# Side-chain changes in a minibinder against a DUF7344 protein

The target was a DUF7344 domain-containing protein from Haloprofundus.

Target sequence: MTQYSHKFALKRSRATELTATEYHRLHASKQRRTALDVLESRNPPVDLEELAAAIAARAEGMGTADDEAIDRIALRLHHAHLPMMADLGVIDYDPDVKSVEFCPRRSDSRTT

Starting binder sequence: MSEEERKIIEEFKEILKELKKDFKEDYKEAMKRGDPISAEEWERFRKEDHNWLKEELKEALKAQ

Computed backbone of the complex, before any changes:
């Protein structure tokens, strides 16, 4: 019997619902839940700094957050939360431009 | 090691500390509200977040 190599996995179902495990992982973090709320309330794209400032303000109950708090949230978003959320297919994050798009959940955008 | 690499590593250490704090608070909140996420799932999420940050550090160092 031969072992075949499988070096390619199609990115399927991203345009469909998250699995229960994916949903739980996405929503386990308060910062990720807050980020989703912000993204849904604003017109994309949203800058990383805007997103971080909005998250910081909500954490402090509508008070002004200082720049250090915003910067710390932005670093966590940039290096951890946004890449993970993009991997789940719920956002599109451009780390060079530092902008976030709400990733469409619609089915394939085929040319028809 | 270069000064740029040293700065990147220090930045990632701070991010890891903040993520560990966030994880502890998220876990406490979930336990209080009876979240259906099991202890095994929480441990998997913790490991995945840590691994994700390690991969990001590798990529940041390669860009040097």
């Amino acid at each position: 019997m031969t072992q075949y190599s499988h070096k390619f996995a199609l990115k399927r179902s991203r345009a469909t619902e998250l699995t229960a495990t994916e949903y739980h992982r996405l929503h386990a973090s308060k910062q990720r839940r807050t980020a989703l709320d912000v993204l849904e309330s604003r017109n994309p794209p949203v800058d990383l700094e805007e997103l971080a400032a909005a998250i910081a303000a909500r954490a402090e109950g509508m008070g002004t957050a200082d720049d250090e708090a915003i910067d710390r949230i932005a670093l966590r978003l940039h290096h951890a939360h946004l890449p993970m959320m993009a991997d789940l297919g719920v956002i599109d994050y451009d780390p060079d431009v530092k902008s976030v798009e709400f990733c469409p959940r619609r089915s394939d955008s085929r040319t028809t | 090691m270069s000064e740029e690499e040293r700065k990147i590593i220090e930045e990632f250490k701070e991010i890891l500390k903040e993520l560990k704090k966030d994880f502890k608070e998220d876990y406490k909140e979930a336990m209080k509200r009876g979240d259906p996420i099991s202890a095994e799932e929480w441990e998997r999420f913790r490991k995945e977040d840590h691994n994700w940050l390690k991969e990001e550090l590798k990529e940041a160092l390669k860009a040097q």

All structures and effects on binding described here were computed, not measured, and reflect how a model judged each predicted interface.

## 1. Leu53 to Gln

The first candidate changed Leu53, in the binder's second helix, to Gln. The leucine had rested against the target's His79. Predicted affinity was lower, and the model could not place the binder reliably. A polar amide was probably a poor substitute for a hydrophobic surface beside the histidine ring.

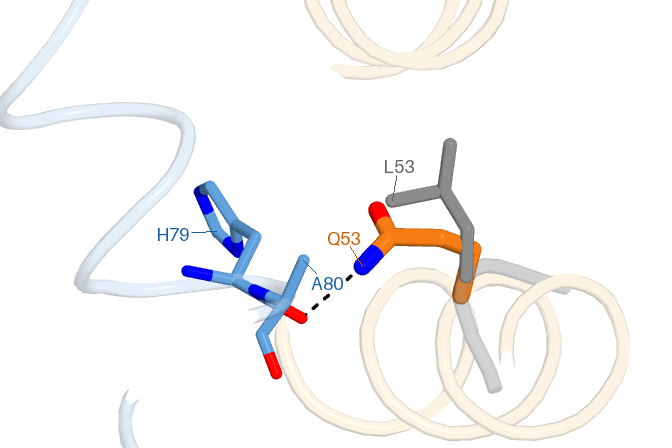
Leu53 to Gln near target His79 and Ala80, with the old side chain gray, the new one orange and target residues blue. Here and below, any dashes link polar atoms that lie close in one sampled model; only those that persist from model to model count as bonds in the text.

## 2. Leu19 to Gly

Leu19, in the binder's first helix, touched the target's Arg76 and Ala80. Changing it to Gly lowered predicted affinity and left the binding arrangement uncertain. Glycine offers no side chain for packing and tends to loosen helices, and either could have contributed.

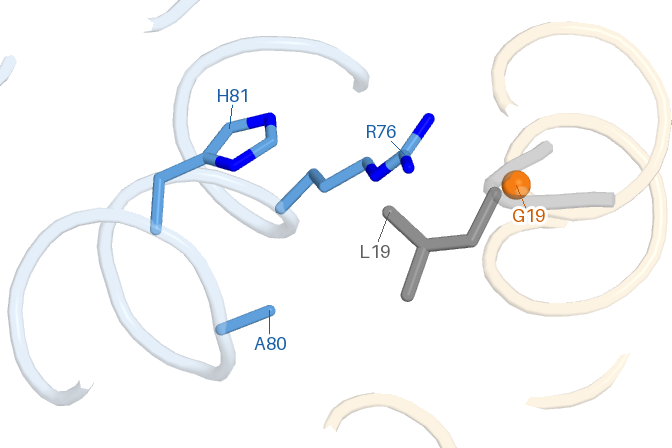
Leu19 to Gly, with target Arg76, Ala80 and His81.

## 3. Asp22 to Ser

Binder Asp22, which formed a salt bridge with the target's Arg76, became Ser. This candidate had lower predicted affinity and no dependable docked structure. Serine is short and neutral, so the loss of the charge pair was a likely cause.

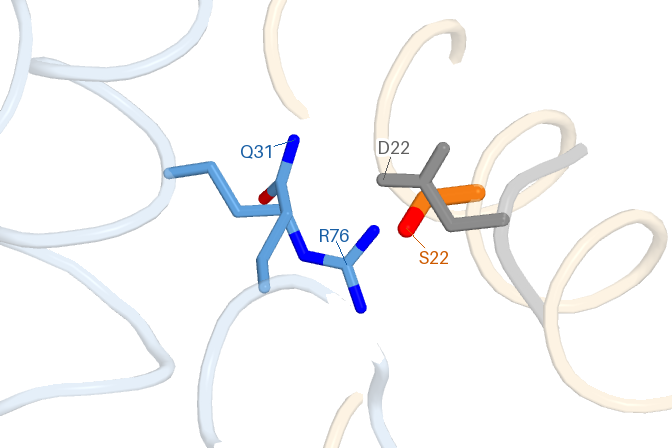
Asp22 to Ser, with target Gln31 and Arg76.

## 4. Glu48 to Ala

Glu48, in the second helix, lay along the target's Arg25 and made a salt bridge with it. With Ala in its place, predicted affinity was about the same, and the starting design remained the current lead. Alanine only grazed the arginine. The bridge seemed dispensable, perhaps because binder Asp49 also paired with Arg25.

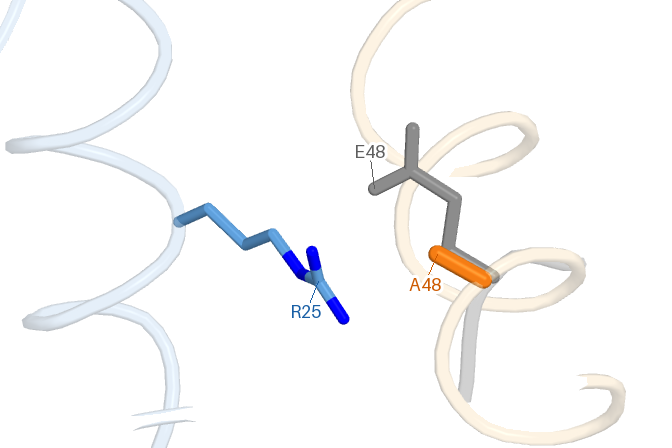
Glu48 to Ala, with target Arg25.

## 5. Leu19 to Tyr

Binder Leu19, the neighbor of target Arg76 and Ala80, was next changed to Tyr. Predicted affinity fell, and no reliable complex emerged. Together with the glycine result, this suggested a space suited to a medium-sized aliphatic side chain.

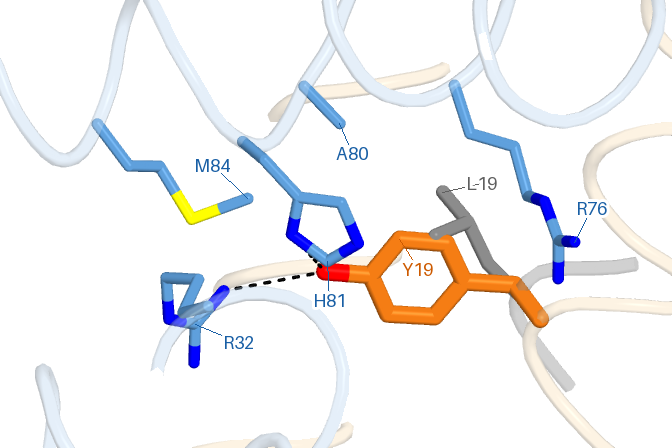
Leu19 to Tyr, with target residues including Arg76, Ala80 and His81.

## 6. Glu18 to Tyr

Glu18, in the first helix, both leaned on the target's Arg76 and formed a salt bridge with it. Its replacement by Tyr gave lower predicted affinity, with the binder's position unresolved. An aromatic ring can stack against arginine, but here it apparently could not stand in for a negative charge.

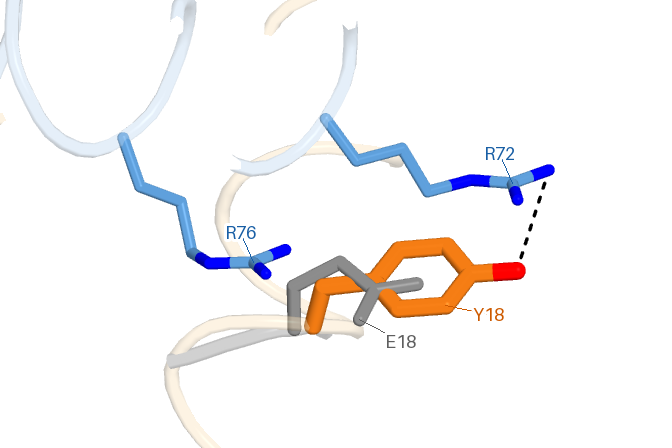
Glu18 to Tyr, with target Arg72 and Arg76.

## 7. Glu14 to Ile and Ile15 to Val

This candidate changed two first-helix residues, Glu14 to Ile and Ile15 to Val. Glu14 had no consistent partner on the target, while Ile15 sat against target Leu75, Arg76 and His79. Predicted affinity was much higher, and the candidate became the current lead.

Ile14 reached the target's Arg72 and Leu75, and Val15 kept its predecessor's partners. Elsewhere, binder Ile37 met target Ala28 and binder Glu41 hydrogen-bonded to target His24, while binder Leu19 parted from target Ala80. A broader hydrophobic patch around Leu75, with a closer fit at position 15, could explain the gain, but neither change was tested alone.

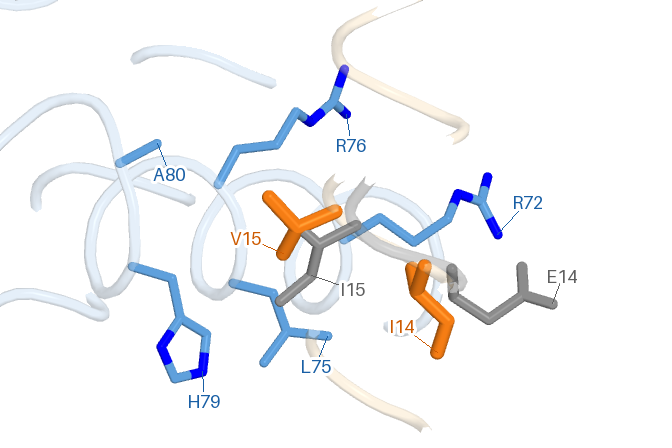
Glu14 to Ile and Ile15 to Val, with target residues including Arg72, Leu75, Arg76 and His79.

## 8. Leu19 to Asp

In the current lead, binder Leu19 still touched the target's Arg76. Changing it to Asp made predicted affinity much lower. Asp19 formed a salt bridge with Arg76, but binder Glu18 lost its own, and the recently gained contacts of Ile37 and Glu41 disappeared. As with Gly and Tyr, the likely problem was the loss of leucine's well-fitted hydrophobic bulk, for which a charge pair did not compensate.

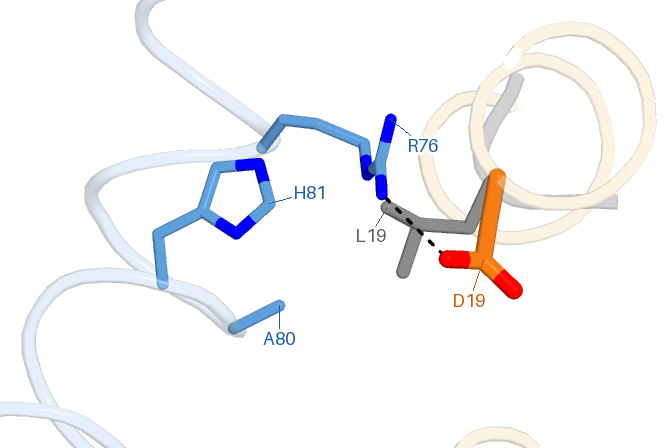
Leu19 to Asp, with target Arg76, Ala80 and His81.

## 9. Phe12 to Trp and Leu53 to Ile

Binder Phe12, which lay against target His79, became Trp, and binder Leu53, now beside target Ala80, became Ile. Predicted affinity dropped sharply. Ile53 still met Ala80, but Trp12 made no lasting contact with the target, and binder Glu41 lost its hydrogen bond to target His24. The larger ring may have fitted poorly, although the branching of isoleucine could also have been responsible.

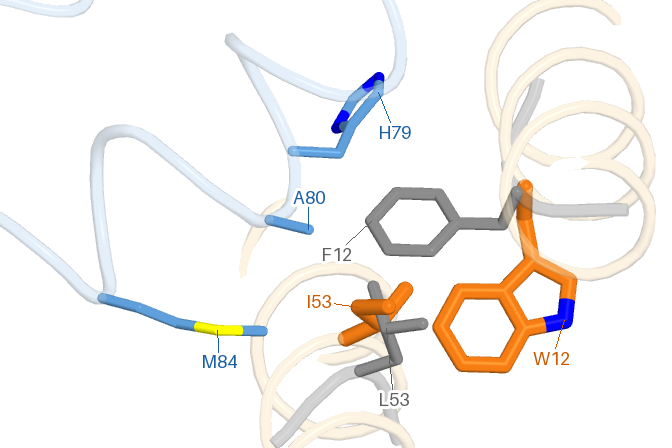
Phe12 to Trp and Leu53 to Ile, with target His79, Ala80 and Met84.

## 10. Ile37 to Val and Glu48 to Gln

Ile37, in the binder's loop, touched target His24 and Ala28, and binder Glu48 was paired with target Arg25. They became Val and Gln, respectively. Predicted affinity was essentially unchanged, and the candidate was not kept. Val37 reached only His24, Gln48 lay against Arg25 without a salt bridge, and binder Glu41 lost its bond to His24. These interactions appeared to contribute little.

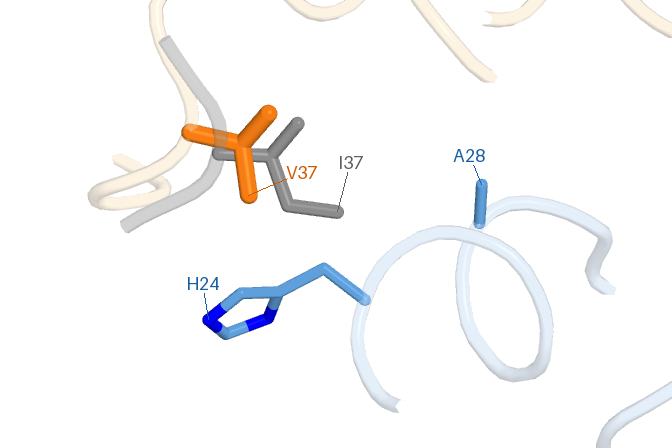
Ile37 to Val, with target His24 and Ala28.

## 11. Asp26 to Pro and Pro36 to Thr

Asp26, in the first helix, became Pro, and Pro36, in the loop, became Thr. The aspartate had hydrogen-bonded to the backbone of target Lys30, whereas Pro36 had no regular target contact. Much lower predicted affinity followed, with no trustworthy placement of the binder. A proline would remove that bond and could distort the helix, though the loop change may also have mattered.

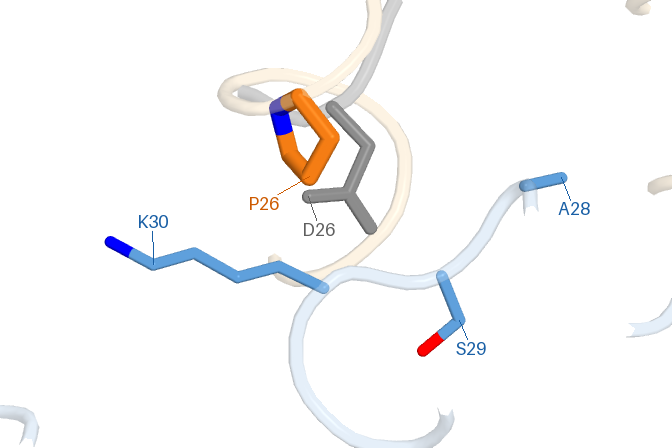
Asp26 to Pro, overlaid on the earlier design's pose, with target Ala28, Ser29 and Lys30.

## 12. Asp26 to Ala and Arg33 to Lys

Here binder Asp26, the partner of the target's Lys30 backbone, became Ala. Binder Arg33, which sat close to the like charge of the target's own Arg33, became Lys. Predicted affinity was again far lower, and the model did not settle on a complex. Alanine suits helices and lysine keeps the positive charge, so suspicion fell on the missing aspartate, though no candidate changed it alone.

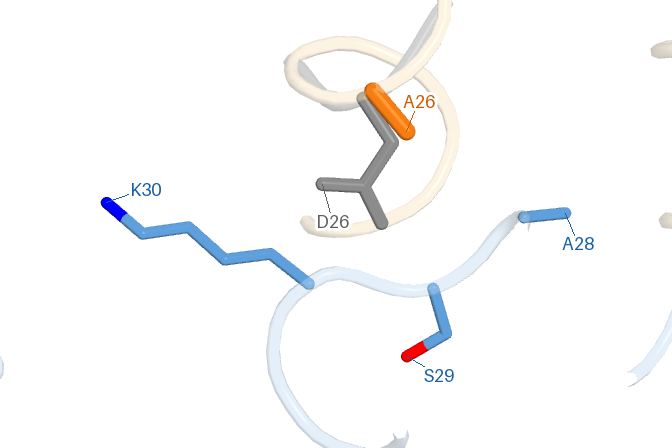
Asp26 to Ala, overlaid on the earlier design's pose, with target Ala28, Ser29 and Lys30.

## 13. Glu56 to Arg

Glu56, in the second helix, only brushed the target's His79. Changing it to Arg raised predicted affinity, and this candidate became the current lead.

Arg56 hydrogen-bonded to the backbone of His79 and lay against target Pro83. Binder Trp52 gained contact with target Ala80 and exchanged its packing against target Asp87 for a hydrogen bond, while binder Ile14 lost touch with target Arg72. Arginine probably helped because it is long and, unlike glutamate, can donate a hydrogen bond to a backbone carbonyl.

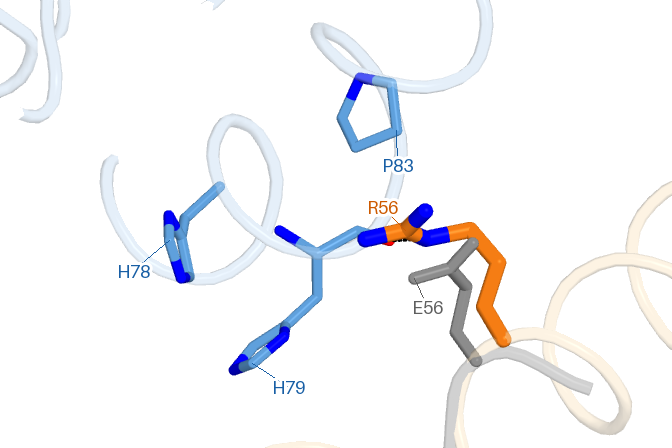
Glu56 to Arg, with target His78, His79 and Pro83.

## 14. Phe45 to Ile and Trp52 to Phe

Two second-helix aromatics were changed, Phe45 to Ile and Trp52 to Phe. Phe45 had covered target Thr21, His24 and Arg25, while Trp52 had touched target Ala80, Pro83 and Met84 and bonded to Asp87. Predicted affinity held roughly level, so the current lead stood.

Ile45 met His24, Arg25 and Ala28, and Phe52 met Pro83, Met84 and Asp87 without the hydrogen bond. New polar contacts elsewhere, including a salt bridge from binder Asp49 to target Arg32, may have offset the smaller side chains.

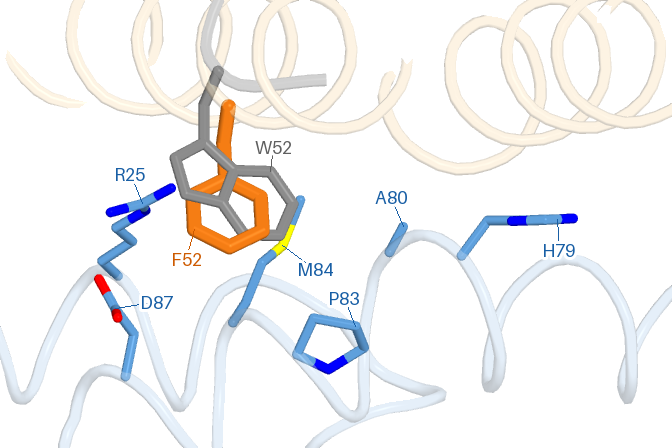
Trp52 to Phe, with target residues including Ala80, Pro83, Met84 and Asp87.

## 15. Asp49 to Pro

Binder Asp49 formed a salt bridge with target Arg25 and touched target Met84. With Pro there, predicted affinity was much lower. Pro49 kept neither contact, and binder Phe45 and Leu53 lost target Thr21 and Ala80, respectively. Proline probably disturbed the second helix as well as removing the charge, and the two effects could not be separated.

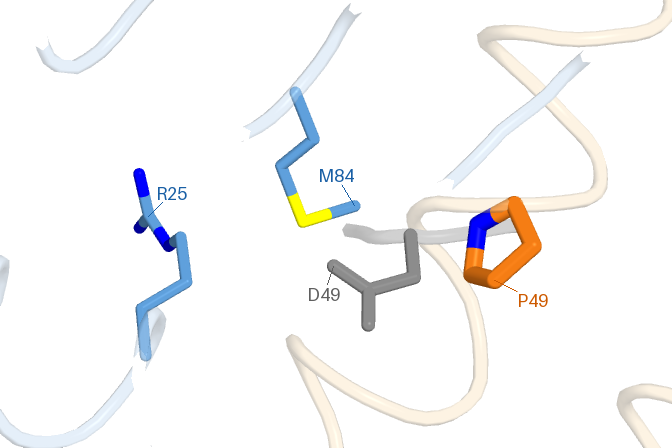
Asp49 to Pro, with target Arg25 and Met84.

## 16. Glu18 to Asp

Binder Glu18, by now paired with both target Arg72 and Arg76, was shortened to Asp. Predicted affinity hardly moved, and the change was not adopted. Asp18 preserved the salt bridges, and binder Ile14 regained target Arg72. Set beside the tyrosine result, this implied that charge mattered more than length.

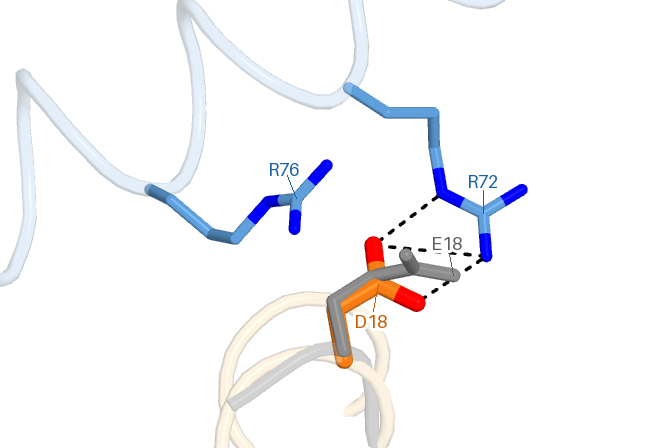
Glu18 to Asp, with target Arg72 and Arg76.

## 17. Glu18 to Asp and Glu41 to Met

The change of Glu18 to Asp, beside target Arg72 and Arg76, was combined with Glu41 to Met. Glu41, in the second helix, only skimmed target Thr21 and His24. The candidate matched the current lead in predicted affinity and did not replace it. Asp18 bridged to Arg72 alone but still touched Arg76, and Met41 just grazed Thr21, suggesting that position 41 was peripheral.

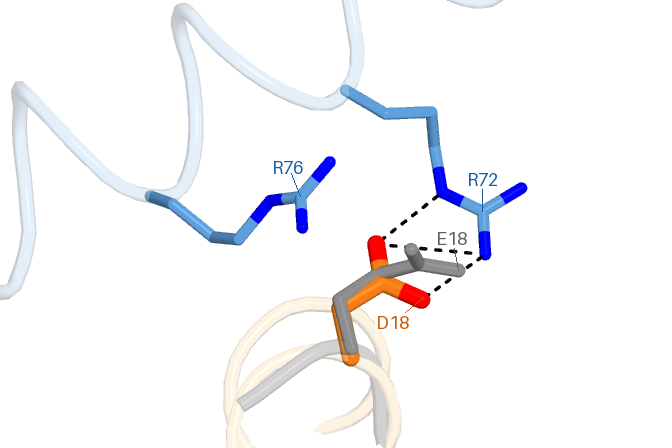
Glu18 to Asp, with target Arg72 and Arg76.

## 18. Glu48 to Gln

Binder Glu48, only loosely in contact with target Arg25 in the current lead, was changed to Gln alone. There was no appreciable difference in predicted affinity, and Glu was retained. Gln48 was equally marginal, supporting the view that this position needed no charge.

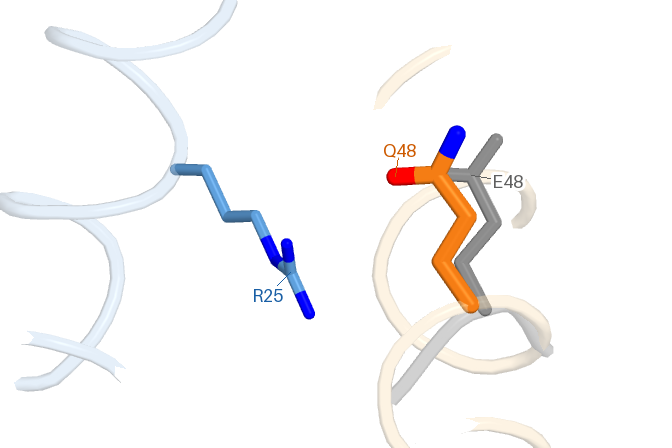
Glu48 to Gln, with target Arg25.

## 19. Val15 to Leu and Glu18 to Asp

Binder Val15, nestled against target Leu75, Arg76 and His79, became Leu, while Glu18, the partner of target Arg72 and Arg76, became Asp. Predicted affinity was lower, so neither change was kept.

Both new residues retained their partners. However, binder Glu11 lost a hydrogen bond to target His79, binder Ile14 left target Leu75, and binder Trp52 shifted from target Ala80 toward Asp87. Because Asp18 alone had been neutral, Leu15 was the likelier cause, its extra bulk perhaps displacing its neighbors.

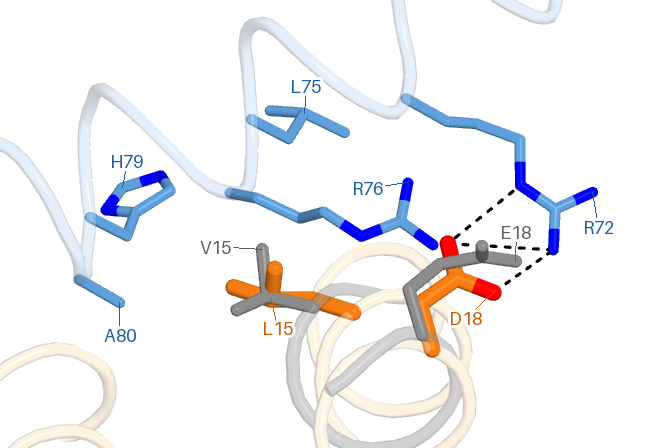
Val15 to Leu and Glu18 to Asp, with target residues including Arg72, Leu75, Arg76 and His79.

## The final design and what the target favors

The best design was candidate 13, which carried Glu14 to Ile, Ile15 to Val and Glu56 to Arg. Its interface was modelled with confidence, and its predicted affinity was much higher than that of the starting binder.

Final binder sequence: MSEEERKIIEEFKIVLKELKKDFKEDYKEAMKRGDPISAEEWERFRKEDHNWLKERLKEALKAQ

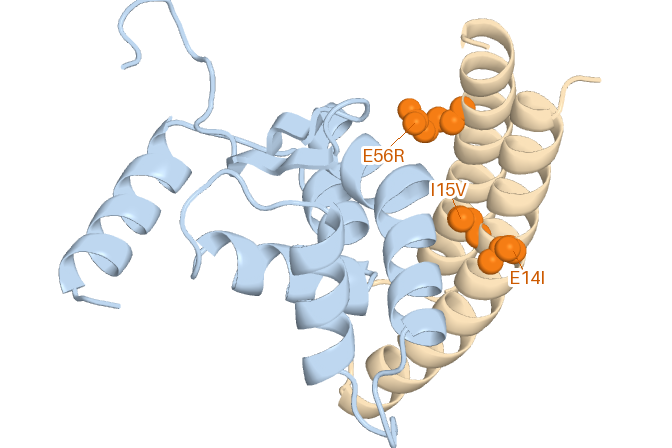
The final complex, with the target pale blue, the binder pale orange and the changed side chains as orange spheres.

The predictions favored a closely fitted hydrophobic surface against target Leu75, Arg76, His79 and Ala80, supplied by binder Phe12, Ile14, Val15, Leu19 and Leu53. They also favored acidic side chains at binder positions 18 (Glu or Asp) and 22, facing the target's Arg72 and Arg76, and Arg56 to reach the target's His79 backbone and Pro83. Binder Asp26, near target Ser29, and Asp49, paired with target Arg25, appeared worth keeping, on less direct evidence.

Binder positions 45 and 52 accepted somewhat smaller hydrophobic residues when changed together, and positions 37, 41 and 48 tolerated the changes tried. The predictions argued against proline within the helices, Gly, Tyr or Asp at 19, Gln at 53, loss of the charge at 18 or 22, and, more tentatively, extra bulk at 12 or 15.